# Nanobody side chains at the surface of HspQ

How can a binder cover oily side chains while satisfying the polar groups scattered among them? This site on the alphaproteobacterial heat shock protein HspQ posed that problem. Aromatic rings, prolines and aliphatic residues lay alongside glutamates and asparagines, which are costly to strip of water unless they receive new partners.

The target sequence was: MNTRIAKYGIGQVVRHRLFPFRGVVFDVDPEFASNEEWWRAIPENVRPSKDQPFYHLIADGEDGGYVAYVSEQNLEADDTGQPVKNPQAEQVFVAFDHGRYMPKPRQLN

The starting binder, a nanobody (VHH), was: QLQLVESGGGLVQPGGSLRLSCEASGFTSSNYLDAWYRQAPGKQRELVAQITSAGIIDYADSVKGRFTISRDNAKNTVYLQMNSLRPEDTAIYYCAKLNLLRPSKDYNYWGKGTPVTVSS

All structures and outcomes here were computed rather than measured, with each effect obtained by comparing predicted interfaces. Residues are numbered sequentially along each chain, without an antibody numbering scheme. Each step mutated the current lead, meaning the best binder so far, within its three recognition loops, CDR1, CDR2 and CDR3.

1. Asn31Trp replaced a CDR1 asparagine that hydrogen-bonded to target Tyr66. Scoring against the target placed the variant below the current lead in predicted binding. No reliable bound arrangement emerged, so the new contacts were unknown. Loss of the hydrogen bond and the bulk of the indole were both possible causes.

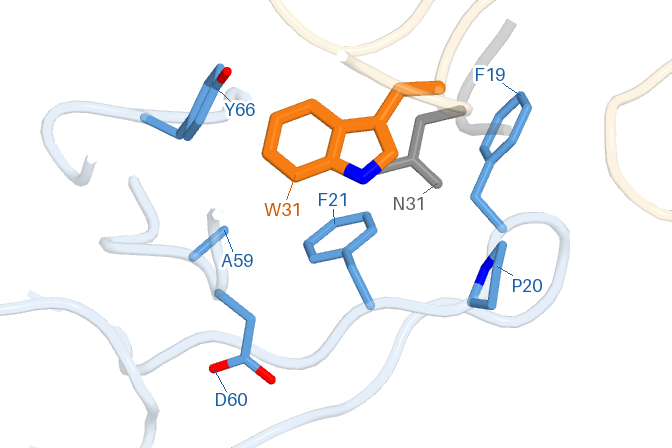
Asn31Trp is shown with the old side chain in gray, the new one in orange, and target residues including Phe19, Phe21 and Tyr66 in blue. In every panel, a dashed line is a polar contact in that particular model; the text goes by what most predictions agree on, which may be fewer bonds.

2. Consider Arg102Met, in CDR3, where the arginine lay against target Tyr66 and made a backbone hydrogen bond to target Trp38. Relative to the current lead, predicted affinity was lowered. The variant could not be placed with confidence. Methionine has the same backbone groups, so the loss probably came from something the arginine side chain had supplied.

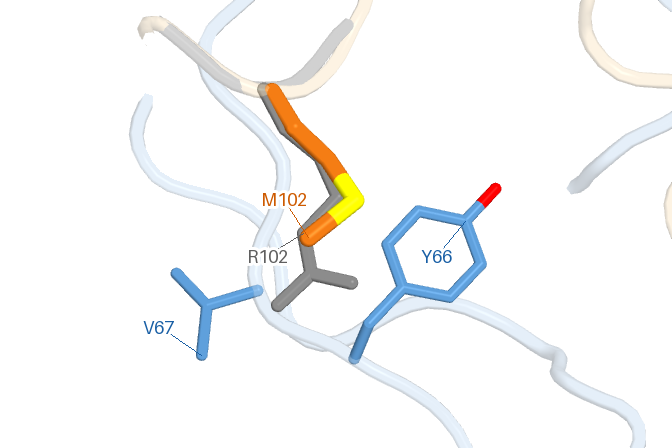
Arg102Met is shown beside target Tyr66 and Val67.

3. Leu98Phe changed a CDR3 leucine that rested on target Pro43. The variant's modelled grip was looser than before. Its position on the target was uncertain, but a rigid ring may have fitted poorly in the space the leucine had occupied.

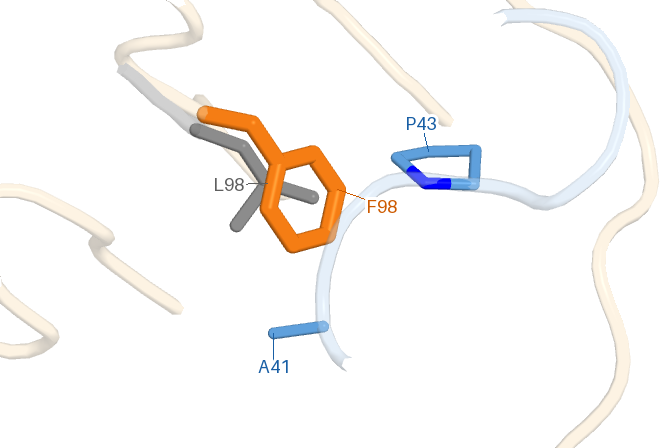
Leu98Phe is shown with target Ala41 and Pro43.

4. Thr52Ile altered a CDR2 threonine that had no consistent contact with the target. The prediction placed this variant far above the current lead, and the mutation was carried forward. Ile52 packed against target Leu18 and Phe19. Exchanging a hydroxyl for a longer hydrocarbon branch probably let it cover this hydrophobic loop while keeping a beta-branched shape.

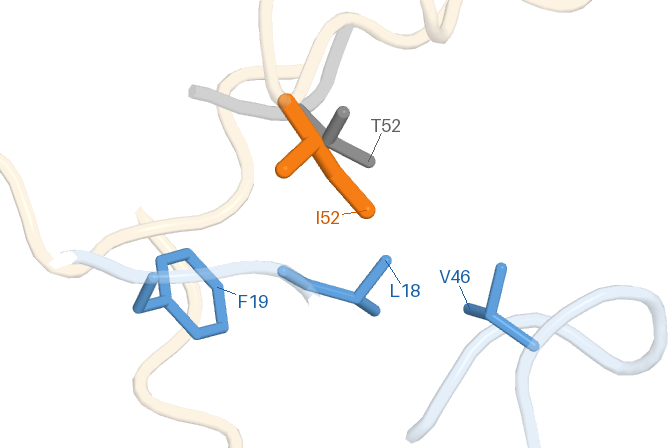
Thr52Ile is shown with target Leu18, Phe19 and Val46.

5. Consider Tyr32Trp, at a CDR1 position that only grazed target Phe19. Predicted affinity was greatly lowered. The tryptophan made equally little contact. Elsewhere, binder Leu101 picked up packing against target Tyr66, but binder Lys105 lost its packing and salt bridge with target Glu37. The larger ring may therefore have acted indirectly, by shifting CDR3.

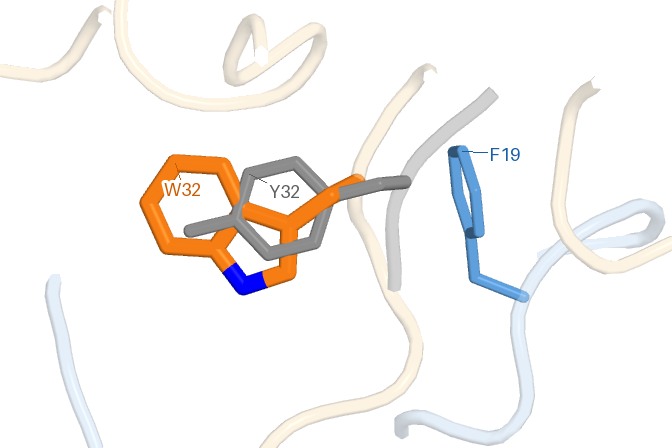
Tyr32Trp is shown beside target Phe19.

6. Asn31Ser shortened a residue that, in the current lead, both touched target Phe19 and hydrogen-bonded to target Tyr66. The computed grip was looser than before. Serine kept the Phe19 contact but lost the hydrogen bond. Together with step 1, this suggested that asparagine had the length and polarity to meet Tyr66.

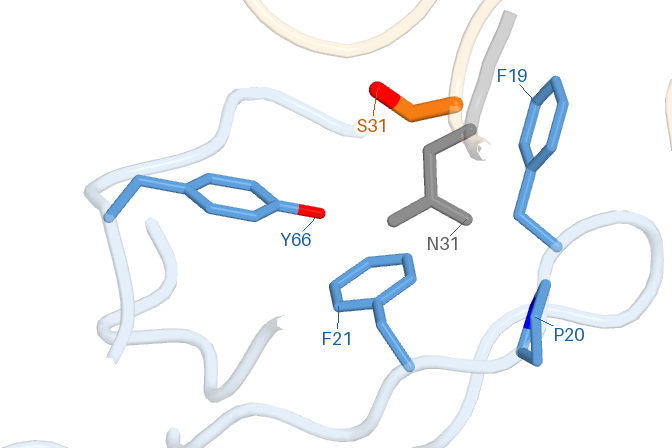
Asn31Ser is shown with target Phe19, Pro20, Phe21 and Tyr66.

7. Thr28Ile changed a CDR1 residue in glancing contact with target Glu62 and Asp63. Scoring put its predicted binding above that of the current lead, and it was kept alongside Ile52. The isoleucine merely brushed Glu62, while binder Leu101 gained packing against target Tyr66. That packing had also appeared in the unfavorable step 5, so the contacts did not clearly explain the gain.

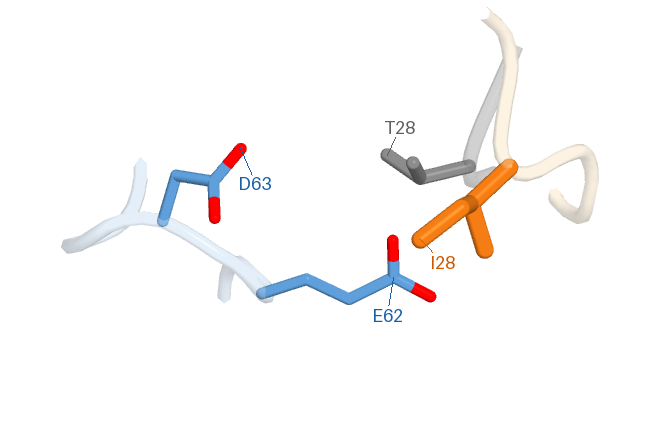
Thr28Ile is shown with target Glu62 and Asp63.

8. Consider Tyr32Ile + Pro103Ile. The tyrosine skimmed target Phe19, and the CDR3 proline sat against target Trp38 and Tyr69. Expected affinity fell sharply, and no dependable complex was obtained. Proline restrains a loop and packs well on aromatic faces, so its removal was a plausible cause, although the two mutations were not separated.

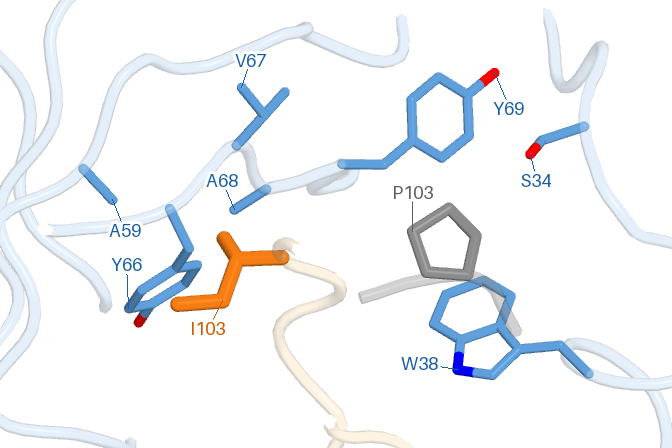
Pro103Ile is shown laid onto the earlier design's pose, near target Trp38, Tyr66 and Tyr69.

9. Leu101Lys replaced a CDR3 leucine nestled among target His16, Phe21 and Tyr66, with its backbone hydrogen-bonded to that of target Tyr69. The predicted grip was far looser than before. The binding geometry was left unresolved. Burying a charged amine among these rings would probably have cost more in lost hydration than it returned.

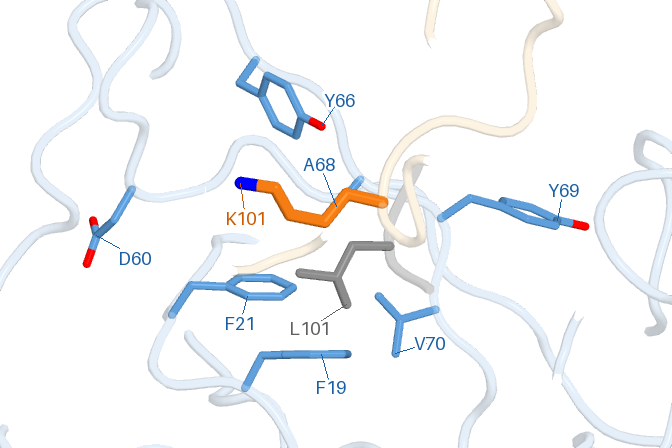
Leu101Lys is shown with target residues including Phe21, Tyr66 and Tyr69.

10. Tyr32Leu + Lys105Thr changed the tyrosine at the edge of target Phe19 and the CDR3 lysine that packed and formed a salt bridge with target Glu37. The prediction ranked the pair above the current lead, and both were carried forward. Leu32 still only grazed Phe19, whereas Thr105 lay against both Glu37 and target Trp38. Binder Leu47 and Gln50 lost packing against target Pro43. An exposed salt bridge is often worth little, so contact with Trp38 may have been a good exchange, but neither mutation could be credited alone.

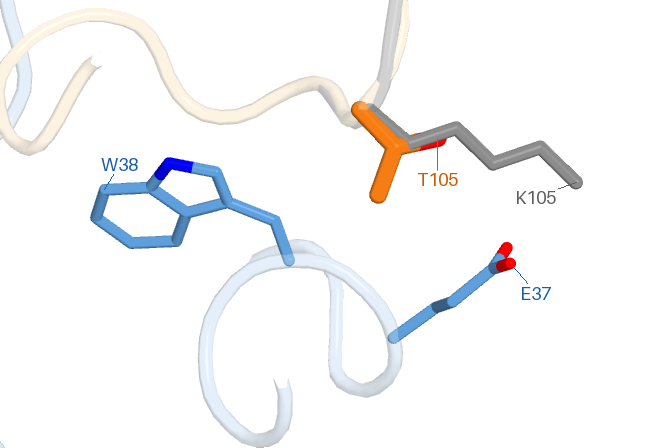
Lys105Thr is shown with target Glu37 and Trp38.

11. Consider Asp58His + Arg102Trp. The CDR2 aspartate hydrogen-bonded to target Asn45, and the arginine still engaged target Tyr66 and Trp38. Relative to the current lead, computed affinity was greatly lowered. The model gave no trustworthy placement. Step 2 suggested that losing the arginine contributed, though the change beside Asn45 could also have mattered.

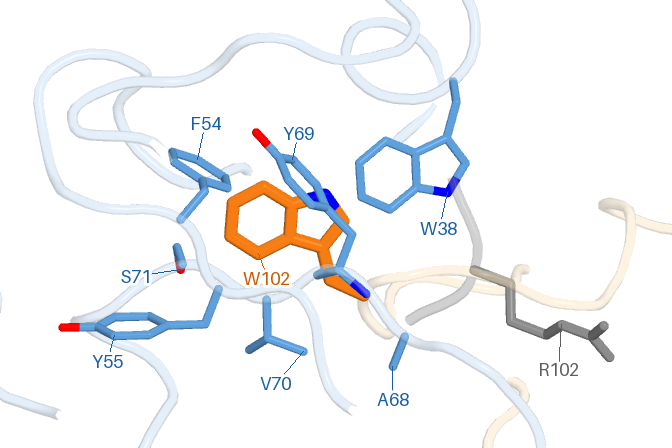
Arg102Trp is shown laid onto the earlier design's pose, near target Trp38, Phe54, Tyr55 and Tyr69.

12. Pro103Met exchanged the proline lying against target Trp38 and Tyr69 for a flexible chain. The modelled grip was much looser than before. Methionine kept Tyr69 and reached target His56, but gave up Trp38. In keeping with step 8, the compact proline ring seemed to offer a fit or a loop shape that hydrophobicity alone could not replace.

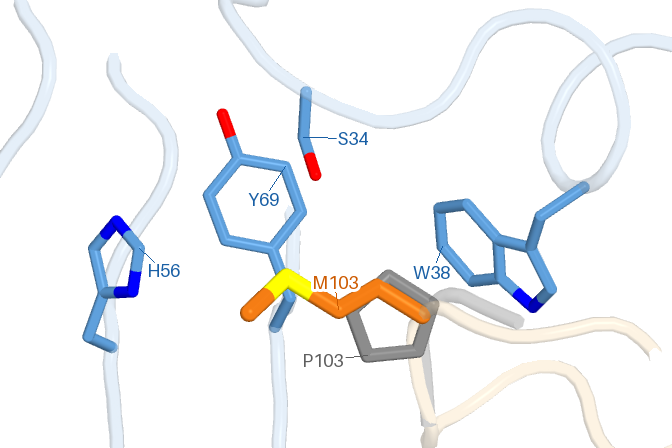
Pro103Met is shown with target Ser34, Trp38, His56 and Tyr69.

13. Leu98Phe was tested again on the updated lead, where the leucine still rested on target Pro43. Scoring placed its predicted binding far below that of the current lead. This time the phenylalanine could be located, and it also touched Pro43. The contacts thus did not explain the loss, although the ring may have crowded its neighbors.

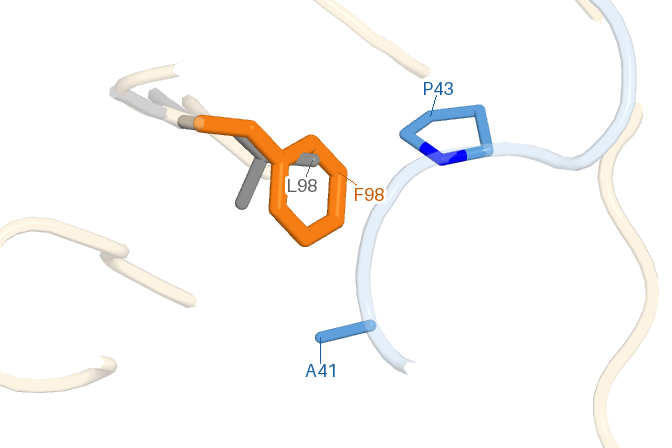
Leu98Phe is shown beside target Ala41 and Pro43.

14. Consider Gln50Phe + Leu100Ile. The CDR2 glutamine hydrogen-bonded to target Asn45, and the CDR3 leucine contacted target Phe19 and Ile42. Predicted affinity was lowered. Ile100 kept both partners, while Phe50 traded the hydrogen bond for packing against target Pro43, Asn45 and Val46. Binder Leu47, in the framework, regained Pro43, and binder Ser53 hydrogen-bonded to the backbone of target Leu18. These additions apparently failed to repay the lost polar bond, the altered branching at position 100, or both.

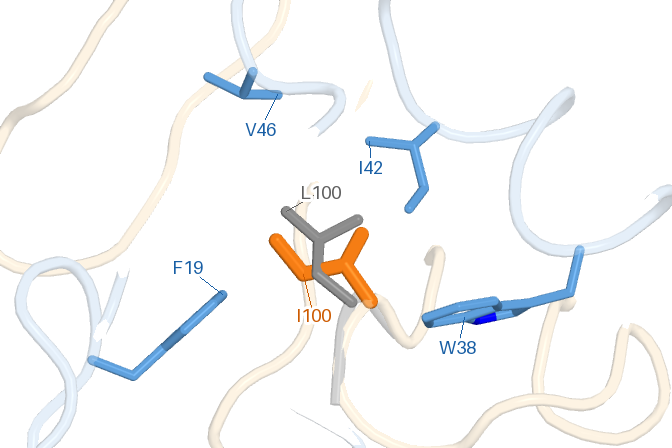
Leu100Ile is shown with target Phe19, Trp38, Ile42 and Val46.

15. Asn99Arg + Leu101Ile changed two CDR3 residues. The asparagine made a backbone hydrogen bond to target Trp38, and the leucine sat among target His16, Phe21 and Tyr66 while pairing with the Tyr69 backbone. The expected grip was far looser than before, and the variant had no well-defined place on the target. Either the long, charged arginine or the branch next to the isoleucine backbone might have disturbed the loop.

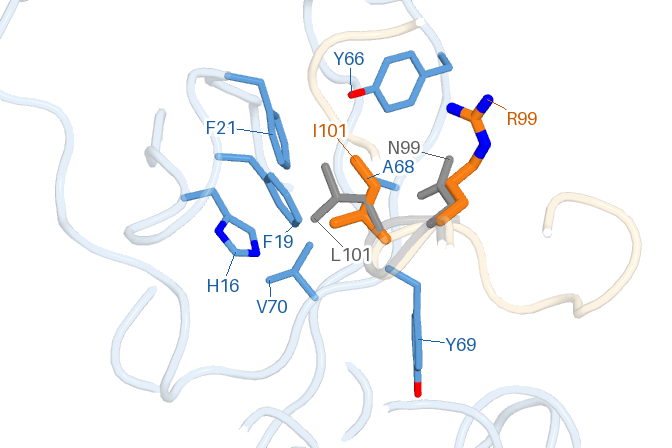
Asn99Arg + Leu101Ile is shown with target residues including His16, Phe21, Tyr66 and Tyr69.

16. Leu98Tyr put a phenol ring in place of the leucine on target Pro43. The prediction placed it far below the current lead. Tyrosine kept Pro43 and also reached target Ala41, so a wider contact was no guarantee of a better fit. With steps 3 and 13, this suggested that the position accommodated leucine more readily than a large, flat ring.

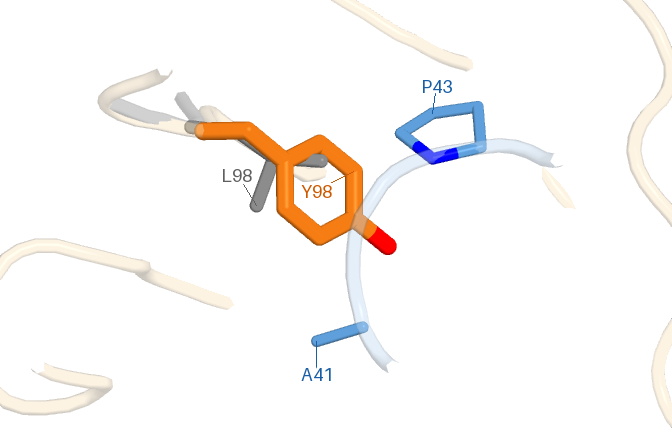
Leu98Tyr is shown with target Ala41 and Pro43.

17. Consider Leu100Val, which shortened the side chain touching target Phe19 and Ile42. Modelled affinity was lowered. Valine retained both partners, while binder Gln50 gained packing on target Pro43 and binder Ser53 on target Phe19. No missing contact accounted for the result. Leucine may simply have filled this space better than a beta-branched residue, a reading that also fitted step 14.

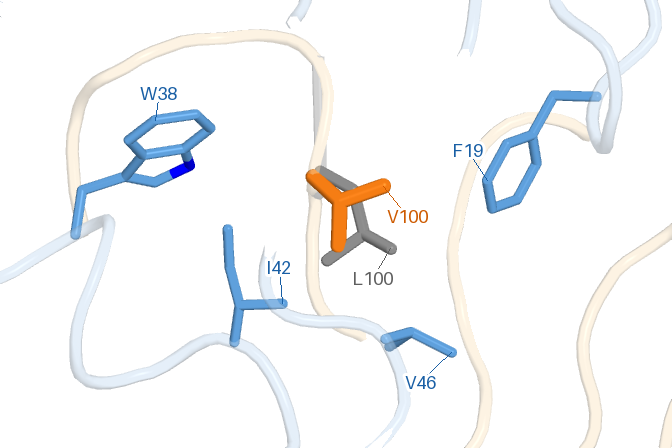
Leu100Val is shown with target Phe19, Trp38, Ile42 and Val46.

The best design overall was the lead from step 10, carrying Thr28Ile + Tyr32Leu + Thr52Ile + Lys105Thr. It was predicted to bind far better than the starting nanobody, and its interface was modelled with confidence.

Its sequence was: QLQLVESGGGLVQPGGSLRLSCEASGFISSNLLDAWYRQAPGKQRELVAQIISAGIIDYADSVKGRFTISRDNAKNTVYLQMNSLRPEDTAIYYCAKLNLLRPSTDYNYWGKGTPVTVSS

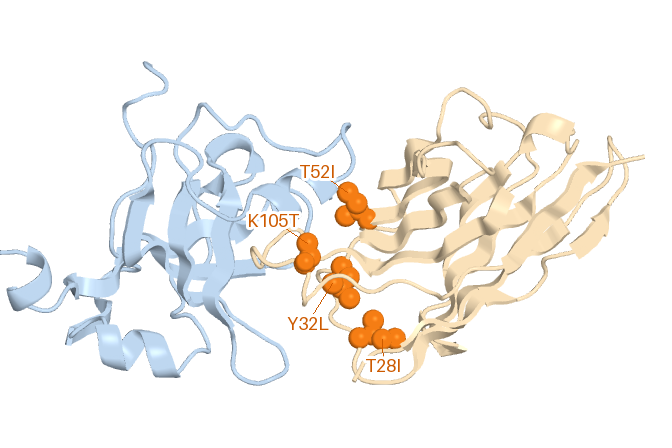
The whole final complex is shown with the target in pale blue, the binder in pale orange, and the side chains that differ from the start as orange spheres.

What did this target want from a binder? The predictions favored a CDR3 with closely fitted nonpolar side chains: Leu98 on target Pro43, Leu100 against target Phe19 and Ile42, Leu101 among target His16, Phe21 and Tyr66, and Pro103 against target Trp38 and Tyr69. They also favored keeping binder Arg102 against target Tyr66. Backbone hydrogen bonds tied this loop to Trp38 and Tyr69. In CDR2, a hydrophobic isoleucine at position 52, covering target Leu18 and Phe19, gave the largest predicted gain.

Around that core, the favored design kept polar partners for polar groups. Binder Asn31 bonded to target Tyr66, Ser30 to target Glu62, and Gln50 and Asp58 to target Asn45, although only Asn31 was tested by itself. At the margins, the predictions preferred Ile28 and, as a pair, Leu32 and Thr105 in the binder.

The predictions argued against aromatic rings at binder position 98, tryptophan at 31 or 32, serine at 31, valine at 100, a positive charge at 101, and the tested replacements of Arg102 and Pro103. Overall, they favored covering unused hydrophobic surface while preserving the shape of the CDR3 core and the hydrogen bonds around it.